Antibody variants against a MarR family regulator

An arginine on a strand stood out among the acidic side chains of this site, which also took in helical surface and glycine-containing loops. The target was a MarR family transcriptional regulator from Natrialbaceae, possibly a single domain of it, and the binder was an antibody Fv.

Target sequence: MGTALVTMSSQKQRSEPRIEPIPDELDSAQAKLVYLCLEATGGATADDLGDLLAMKQLSILSLLNTLSSEDLIERRGEEYVVAN

Starting antibody: VH: EVQLQESGPSLVKPSQTLSLTCSVTGDSVSSGSWSWIRKFPGNKLEYMGYISYDGSTDYHPSLKSRISITRDTSKNQYYLQLNSVTTEDTATYYCASGNLRVWGAGTTVTVSS VL: DIVLTQSPATLSVTPGDSVSLSCRASQSLILALHWYQQKSHESPRLLIKYISLLHSGIPSRFSGSGSGTDFTLSINSVETEDFGMYFCQQGQGQPYTFGGGTKLEIK

The two are predicted to dock like this:
Amino acid sequence: MGTALVTMSSQKQRSEPRIEPIPDELDSAQAKLVYLCLEATGGATADDLGDLLAMKQLSILSLLNTLSSEDLIERRGEEYVVAN
Amino acid sequence: EVQLQESGPSLVKPSQTLSLTCSVTGDSVSSGSWSWIRKFPGNKLEYMGYISYDGSTDYHPSLKSRISITRDTSKNQYYLQLNSVTTEDTATYYCASGNLRVWGAGTTVTVSS
Amino acid sequence: DIVLTQSPATLSVTPGDSVSLSCRASQSLILALHWYQQKSHESPRLLIKYISLLHSGIPSRFSGSGSGTDFTLSINSVETEDFGMYFCQQGQGQPYTFGGGTKLEIK
Repeated sequence: MGTALVTMSSQKQRSEPRIEPIPDELDSAQAKLVYLCLEATGGATADDLGDLLAMKQLSILSLLNTLSSEDLIERRGEEYVVAN
Repeated sequence: EVQLQESGPSLVKPSQTLSLTCSVTGDSVSSGSWSWIRKFPGNKLEYMGYISYDGSTDYHPSLKSRISITRDTSKNQYYLQLNSVTTEDTATYYCASGNLRVWGAGTTVTVSS
Repeated sequence: DIVLTQSPATLSVTPGDSVSLSCRASQSLILALHWYQQKSHESPRLLIKYISLLHSGIPSRFSGSGSGTDFTLSINSVETEDFGMYFCQQGQGQPYTFGGGTKLEIK
């Protein structure tokens, strides 16, 4: 199981990030990794996720579609962010 | 290729409203997020706020009482309105994509009597 | 607000020198620390994203590193086109903020 860094929301003014438990809905290691990366970046494009995780674009887009269908993330323009 | 171009007055009197337009080409204003940034004399950059793809906005707390960012999807433009300007609002104003990767050329606005 | 403090304010070098520019954040940043270049009469240009990822089209003599509160932009063998202002920017907390900049100038 991967380790997640706590993301900051746009209105959060807390001190240090904390690792949050990975949502139970995530079954694959790659889905967990993409989710954790989105938490760590505070939001990222599919291209940046591919570069950060050394993953092919088709895999990234498939995983983003899965995460979005589970309402775990949402799209904001070209970027994806963790849903609240 | 996305391109952004600012337009508006170069001189505004104190207490008036500064109104700027950003014209977007190469992408639809309704499908992206769009920002306004300004650079003061002395090279200090300030992120002013953005308008998201769904029309929601988020503003720098120090500007919340005077700033408005809006858009017109039929013209593919978005706008900055800054009320009650003072000489401290003199700056070069930039429009930029929400991820700050594409920037306009900038427009210098002087606030002076 | 997350304050970004850049040092030095001015760095005078000869082309061919290698340099490092510092950005210190008032609180820990996980990954959303980016570097921009701005030359006279131009708009800012993204160089490095997410601490260390080189943006498309940027020469490989630019690199970024760091973690926590301390971040560095490095230029290996400065070229004449590299003179100008450099800003760090954080996208982790709202409002997004920029550092005060480092001016890279010819000695």

Every structure and effect here was computed, by comparing predicted interfaces, and none was measured. Numbering runs sequentially along each chain, and residues without a heavy-chain or light-chain label belong to the target. Each variant was built on and compared with the best design so far, the incumbent.

At the start, the light chain lay against Ala40, Thr41, Asp48 and Leu52. Heavy-chain Arg101 and light-chain Lys49 formed salt bridges with Asp48, while heavy-chain Tyr53 rested on Arg75 and Arg76.

1. Light-chain Leu29Ile, in CDR-L1, left predicted affinity essentially unchanged. Neither isomer made steady contact with the target. The pose shifted and heavy-chain Tyr53 lost its hydrogen bond to the Arg75 backbone, at no evident cost. The incumbent stayed.

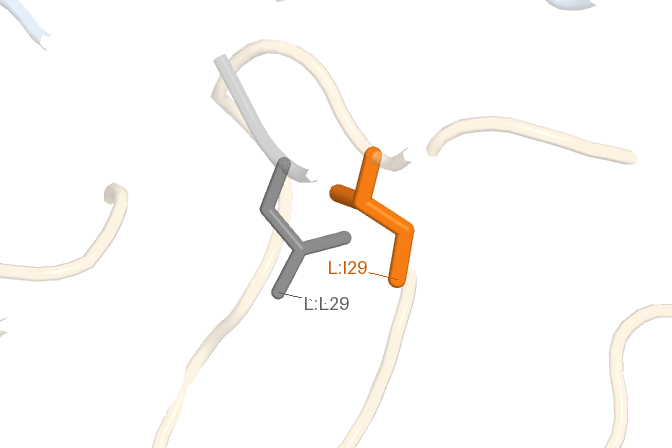
Light-chain Leu29Ile, with the old side chain gray and the new one orange; target residues, blue in these close-ups, are too distant to appear. Only one of the repeated predictions is pictured each time, with dashes for its possible hydrogen bonds; only those that persist from model to model count as bonds in the text.

2. Light-chain Leu31Asn/Tyr50Asn gave a predicted loss and was dropped. The CDR-L1 leucine had packed against Ala40 and Thr41. The CDR-L2 tyrosine had covered Thr41, Asp48 and Leu52, with hydrogen bonds to Asp48 and the Gly43 backbone. Small polar amides probably replaced that surface poorly, but the variant had no reliable pose and the changes could not be separated.

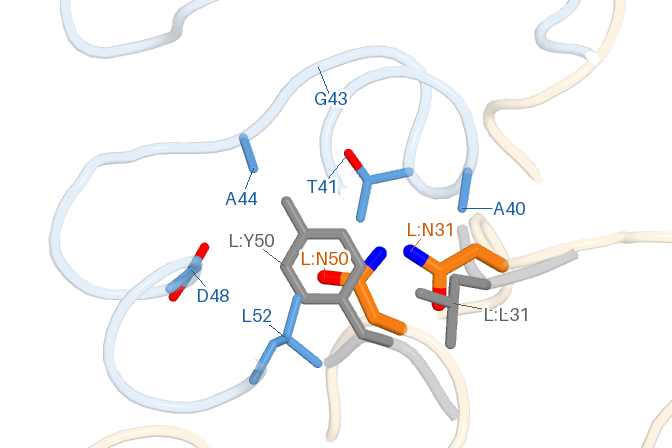
Light-chain Leu31Asn/Tyr50Asn laid onto the earlier pose, with Ala40, Thr41, Asp48 and Leu52.

3. Predicted affinity decreased with heavy-chain Ser33Gly and light-chain Leu31Val, so neither was kept. The CDR-H1 serine had only grazed Arg76, whereas the leucine had rested on Ala40 and Thr41. A shorter valine might not reach as well, and glycine could loosen its loop, but the placement was too uncertain to tell.

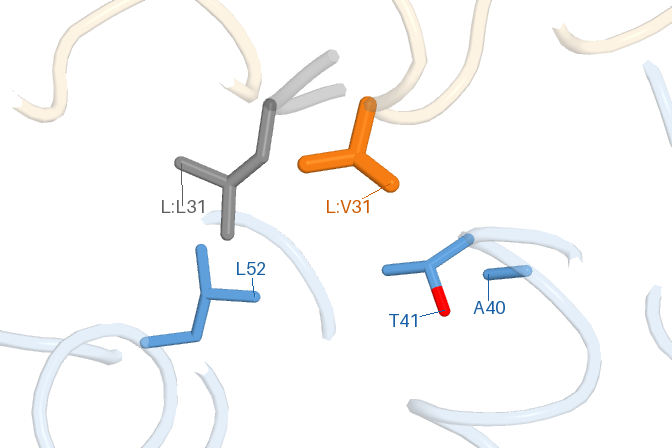
Light-chain Leu31Val beside Ala40, Thr41 and Leu52.

4. Heavy-chain Asn99Lys, in CDR-H3, made no appreciable difference to predicted affinity. The asparagine had skimmed Thr45, Glu78 and Glu79. The longer lysine packed against Glu79 and hydrogen-bonded to the Gly43 backbone, but in the shifted pose light-chain Tyr50 lost its own bond to Gly43. The exchange apparently canceled out, and the incumbent stood.

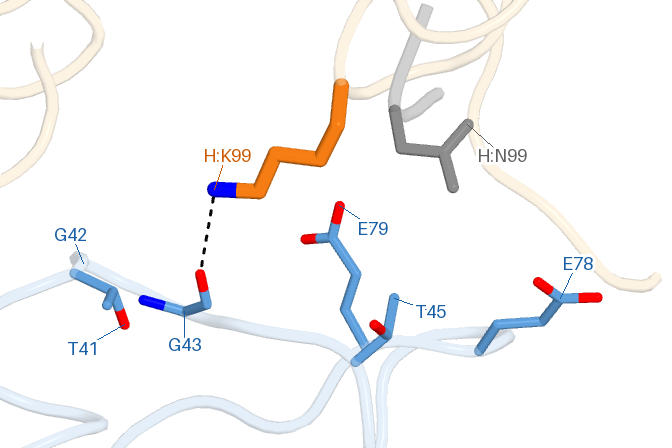
Heavy-chain Asn99Lys near Gly43, Thr45, Glu78 and Glu79.

5. Heavy-chain Ser31Thr, in CDR-H1, was neutral in the prediction and was not retained. Although the pose moved, both residues merely brushed Gly77, so the extra methyl group seemed to find little to cover.

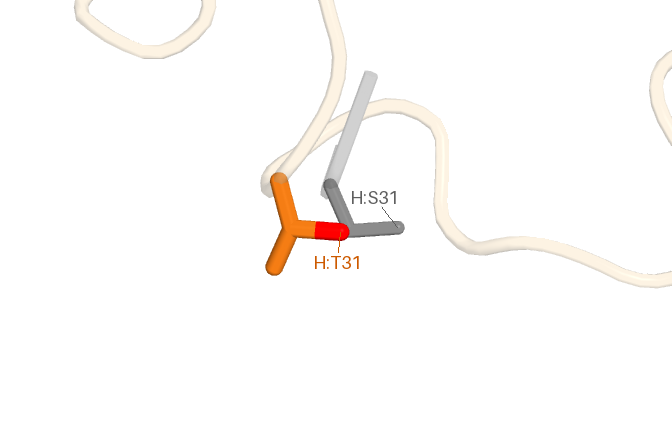
Heavy-chain Ser31Thr, with no target residue near enough to draw.

6. With heavy-chain Tyr53Asp and light-chain Ser28Phe, predicted affinity held level and the incumbent remained. The pose shifted, and CDR-H2 traded the tyrosine's packing on Arg75 and Arg76, and its bond to the Arg75 backbone, for an aspartate hydrogen bond to the Gly77 backbone. The CDR-L1 position had no steady contact before or after. The tyrosine ring thus looked dispensable.

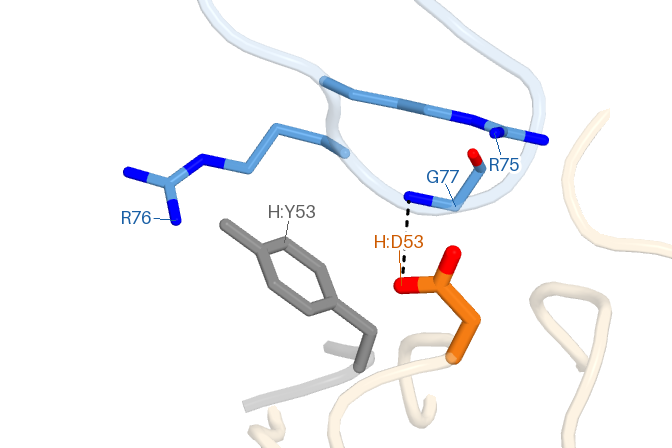
Heavy-chain Tyr53Asp beside Arg75, Arg76 and Gly77.

7. Heavy-chain Ser33Tyr with light-chain Leu29Ile/Ile30Gly produced a large predicted gain. Where the serine had hardly reached Arg76, the tyrosine packed against it and hydrogen-bonded to both Arg76 and Glu79, a job suited to a broad ring tipped with a hydroxyl. In CDR-L1, the glycine gave up packing on Ala40, and both new residues touched it only lightly.

The pose shifted too. Light-chain Leu31 made a backbone-to-backbone hydrogen bond with Ala40, light-chain Gln92 bonded to the Glu39 backbone, and light-chain Tyr50 added packing on Ala44, while heavy-chain Tyr53 lost its hold on Arg75 and Arg76. Removing a side chain may have let CDR-L1 settle closer, but no single change could be credited. All three entered the new incumbent.

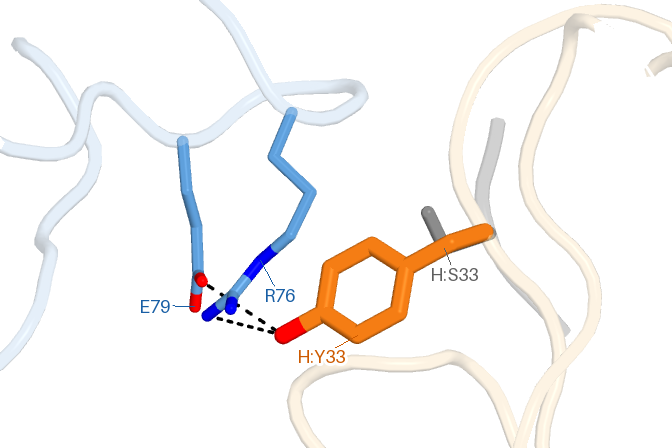
Heavy-chain Ser33Tyr with Arg76 and Glu79.

8. Light-chain Tyr50Gly/Leu53Phe caused a large predicted loss and was discarded. In CDR-L2, the tyrosine had spanned Thr41, Ala44, Asp48 and Leu52 and bonded to the Gly43 backbone, while the leucine had lain against Asp51 and Leu52. No dependable pose emerged. Losing the tyrosine ring was a plausible cause, leaving the phenylalanine's own effect unknown.

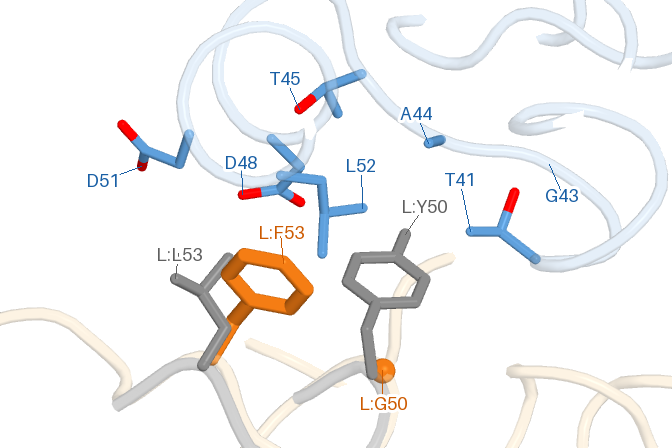
Light-chain Tyr50Gly/Leu53Phe laid onto the earlier pose, with Thr41, Asp48, Asp51 and Leu52.

9. Predicted affinity decreased sharply for light-chain Ile29Val/Leu53Gly/Tyr96Phe, and the incumbent stayed. The isoleucine had been marginal at Ala40, but glycine removed the side chain covering Asp51 and Leu52, and phenylalanine removed the CDR-L3 hydroxyl that had bonded to Arg76. Either could have mattered; the variant could not be placed with confidence.

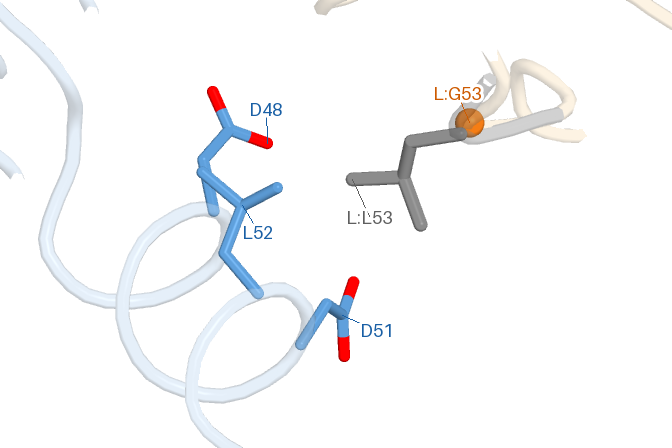
Light-chain Leu53Gly beside Asp48, Asp51 and Leu52.

10. Heavy-chain Tyr53Ser brought a predicted gain and was carried forward. By now the tyrosine only grazed Arg75, and the serine made no steady contact. The contacts did not explain the gain, though a small residue may have been easier to accommodate at this edge.

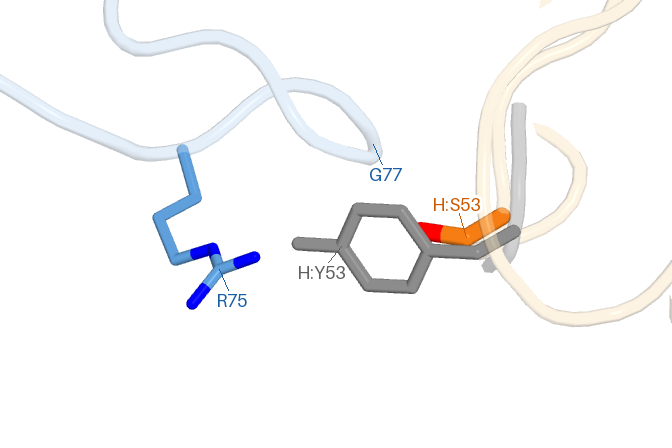
Heavy-chain Tyr53Ser near Arg75 and Gly77.

11. Heavy-chain Gly32Asn with light-chain Gly91Arg increased predicted affinity, and both joined the incumbent. In CDR-H1, the glycine had scarcely met Gly77; the asparagine packed against Gly77 and Glu78 and hydrogen-bonded to the Glu78 backbone, as a short amide readily can on an exposed loop. Heavy-chain Tyr50 gained a bond to Arg76, heavy-chain Asn99 gained one to Glu78, and heavy-chain Asp27 no longer sat near the like charge of Glu78. The CDR-L3 arginine, like the glycine before it, only brushed Thr41 and Gly42. The contacts pointed toward the asparagine, but neither change was tested alone.

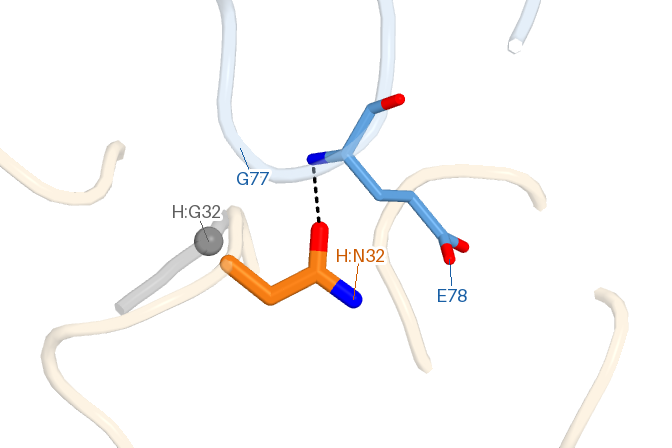
Heavy-chain Gly32Asn with Gly77 and Glu78.

12. A large predicted loss followed light-chain Tyr50Ser, which was rejected. Serine kept a hydroxyl but lacked the reach, barely meeting Thr41 and Leu52 and giving up Ala44, Asp48 and the Gly43 bond. Heavy-chain Asn32 also let go of Glu78, and heavy-chain Tyr33 stopped packing on Glu79. New salt bridges, from heavy-chain Arg101 to Glu78 and light-chain Arg91 to Glu79, did not compensate.

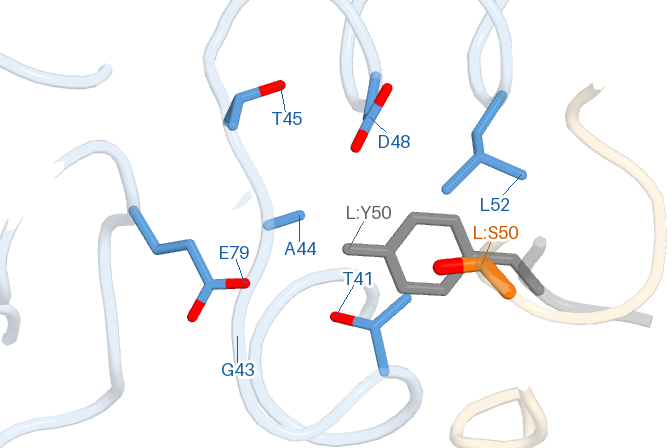
Light-chain Tyr50Ser among Thr41, Gly43, Ala44, Asp48 and Leu52.

13. Light-chain Tyr50Gly, this time alone, decreased predicted affinity steeply and was not kept. Nothing remained to span Thr41, Ala44, Asp48 and Leu52 or bond to Gly43, and no trustworthy pose was found. This suggested that the same change could have sufficed for the loss in variant 8.

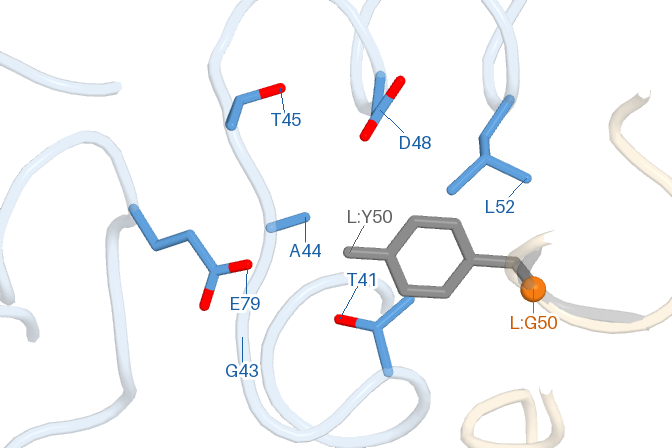
Light-chain Tyr50Gly laid onto the earlier pose, with Thr41, Gly43, Ala44, Asp48 and Leu52.

14. Heavy-chain Ser31Leu/Ser53Arg with light-chain Tyr50Asn gave a large predicted loss, leaving the incumbent in place. The leucine stayed peripheral at Gly77, while the arginine replaced a glancing contact with Gly77 by a positive charge near Arg75. The asparagine still packed on Thr41 and Leu52 but lost Ala44, Asp48 and the Gly43 bond. Heavy-chain Asn32 released Glu78, and heavy-chain Tyr50 lost its bond to Arg76. The missing ring fitted earlier results, though repulsion may have contributed.

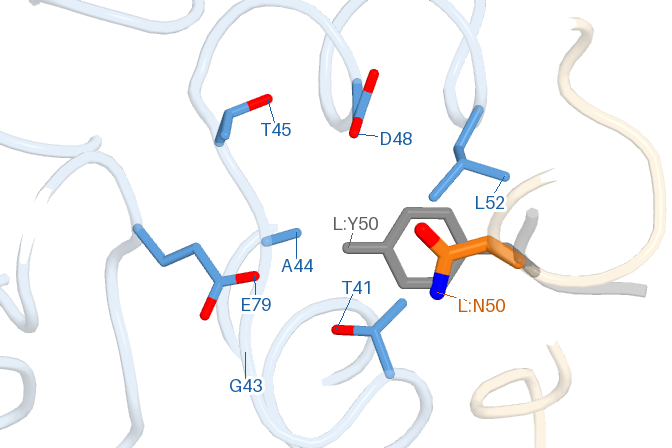
Light-chain Tyr50Asn among Thr41, Gly43, Ala44, Asp48 and Leu52.

15. Heavy-chain Ser53Lys decreased predicted affinity and was set aside. The serine had lightly touched Gly77, and the lysine found no steady partner. Heavy-chain Asn32 and heavy-chain Asn99 both lost their bonds to Glu78. A long, positive side chain toward Arg75 may have unsettled the neighboring contacts, though no direct repulsion was seen.

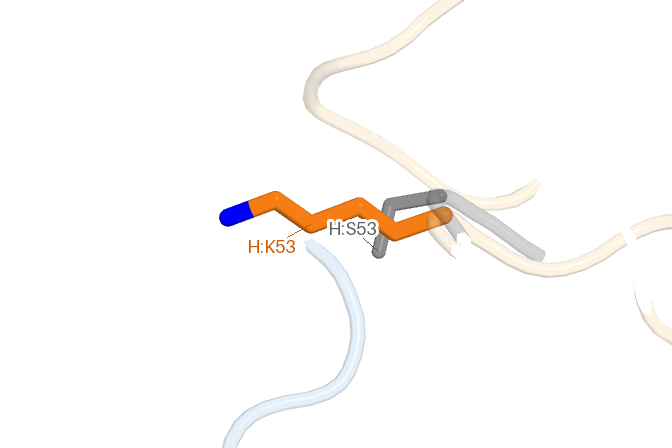
Heavy-chain Ser53Lys, with the old binder laid onto the new pose and no target residue near enough to draw.

The best design overall was variant 11, carrying heavy-chain Gly32Asn/Ser33Tyr/Tyr53Ser and light-chain Leu29Ile/Ile30Gly/Gly91Arg. Its interface was confidently modelled, with a large predicted gain over the start.

Final antibody: VH: EVQLQESGPSLVKPSQTLSLTCSVTGDSVSSNYWSWIRKFPGNKLEYMGYISSDGSTDYHPSLKSRISITRDTSKNQYYLQLNSVTTEDTATYYCASGNLRVWGAGTTVTVSS VL: DIVLTQSPATLSVTPGDSVSLSCRASQSIGLALHWYQQKSHESPRLLIKYISLLHSGIPSRFSGSGSGTDFTLSINSVETEDFGMYFCQQRQGQPYTFGGGTKLEIK

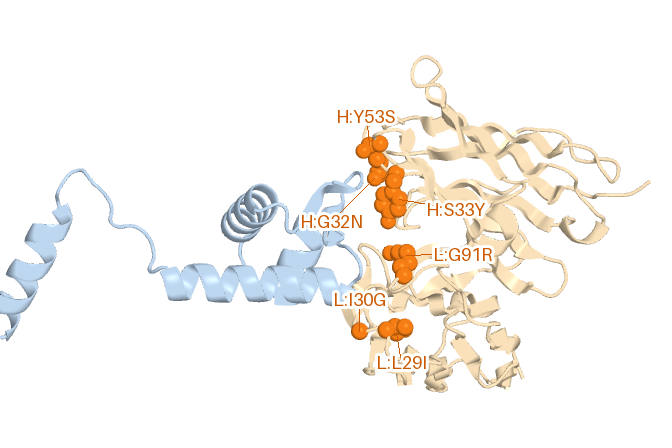
The final complex, with the target pale blue, the binder pale orange and side chains that differ from the start as orange spheres.

On the helical side, the predictions favored light-chain Tyr50 most clearly, its ring spread over Thr41, Ala44, Asp48 and Leu52 and a hydrogen bond reaching the Gly43 backbone. Light-chain Leu31 and Leu53 supplied flanking nonpolar surface, although neither was changed alone. CDR-L1 backbone bonded to Ala40, light-chain Gln92 bonded to the Glu39 backbone, and the positive charges of heavy-chain Arg101 and light-chain Lys49 met Asp48.

Around Arg76, the favored design offered tyrosine hydroxyls from heavy-chain Tyr33, heavy-chain Tyr50 and light-chain Tyr96, the first also reaching Glu79. The short amides of heavy-chain Asn32 and Asn99 engaged Glu78, and small, neutral serine was preferred at heavy-chain position 53. The predictions argued against a long positive side chain there, against counting on extra salt bridges to replace packing, and above all against shrinking light-chain Tyr50.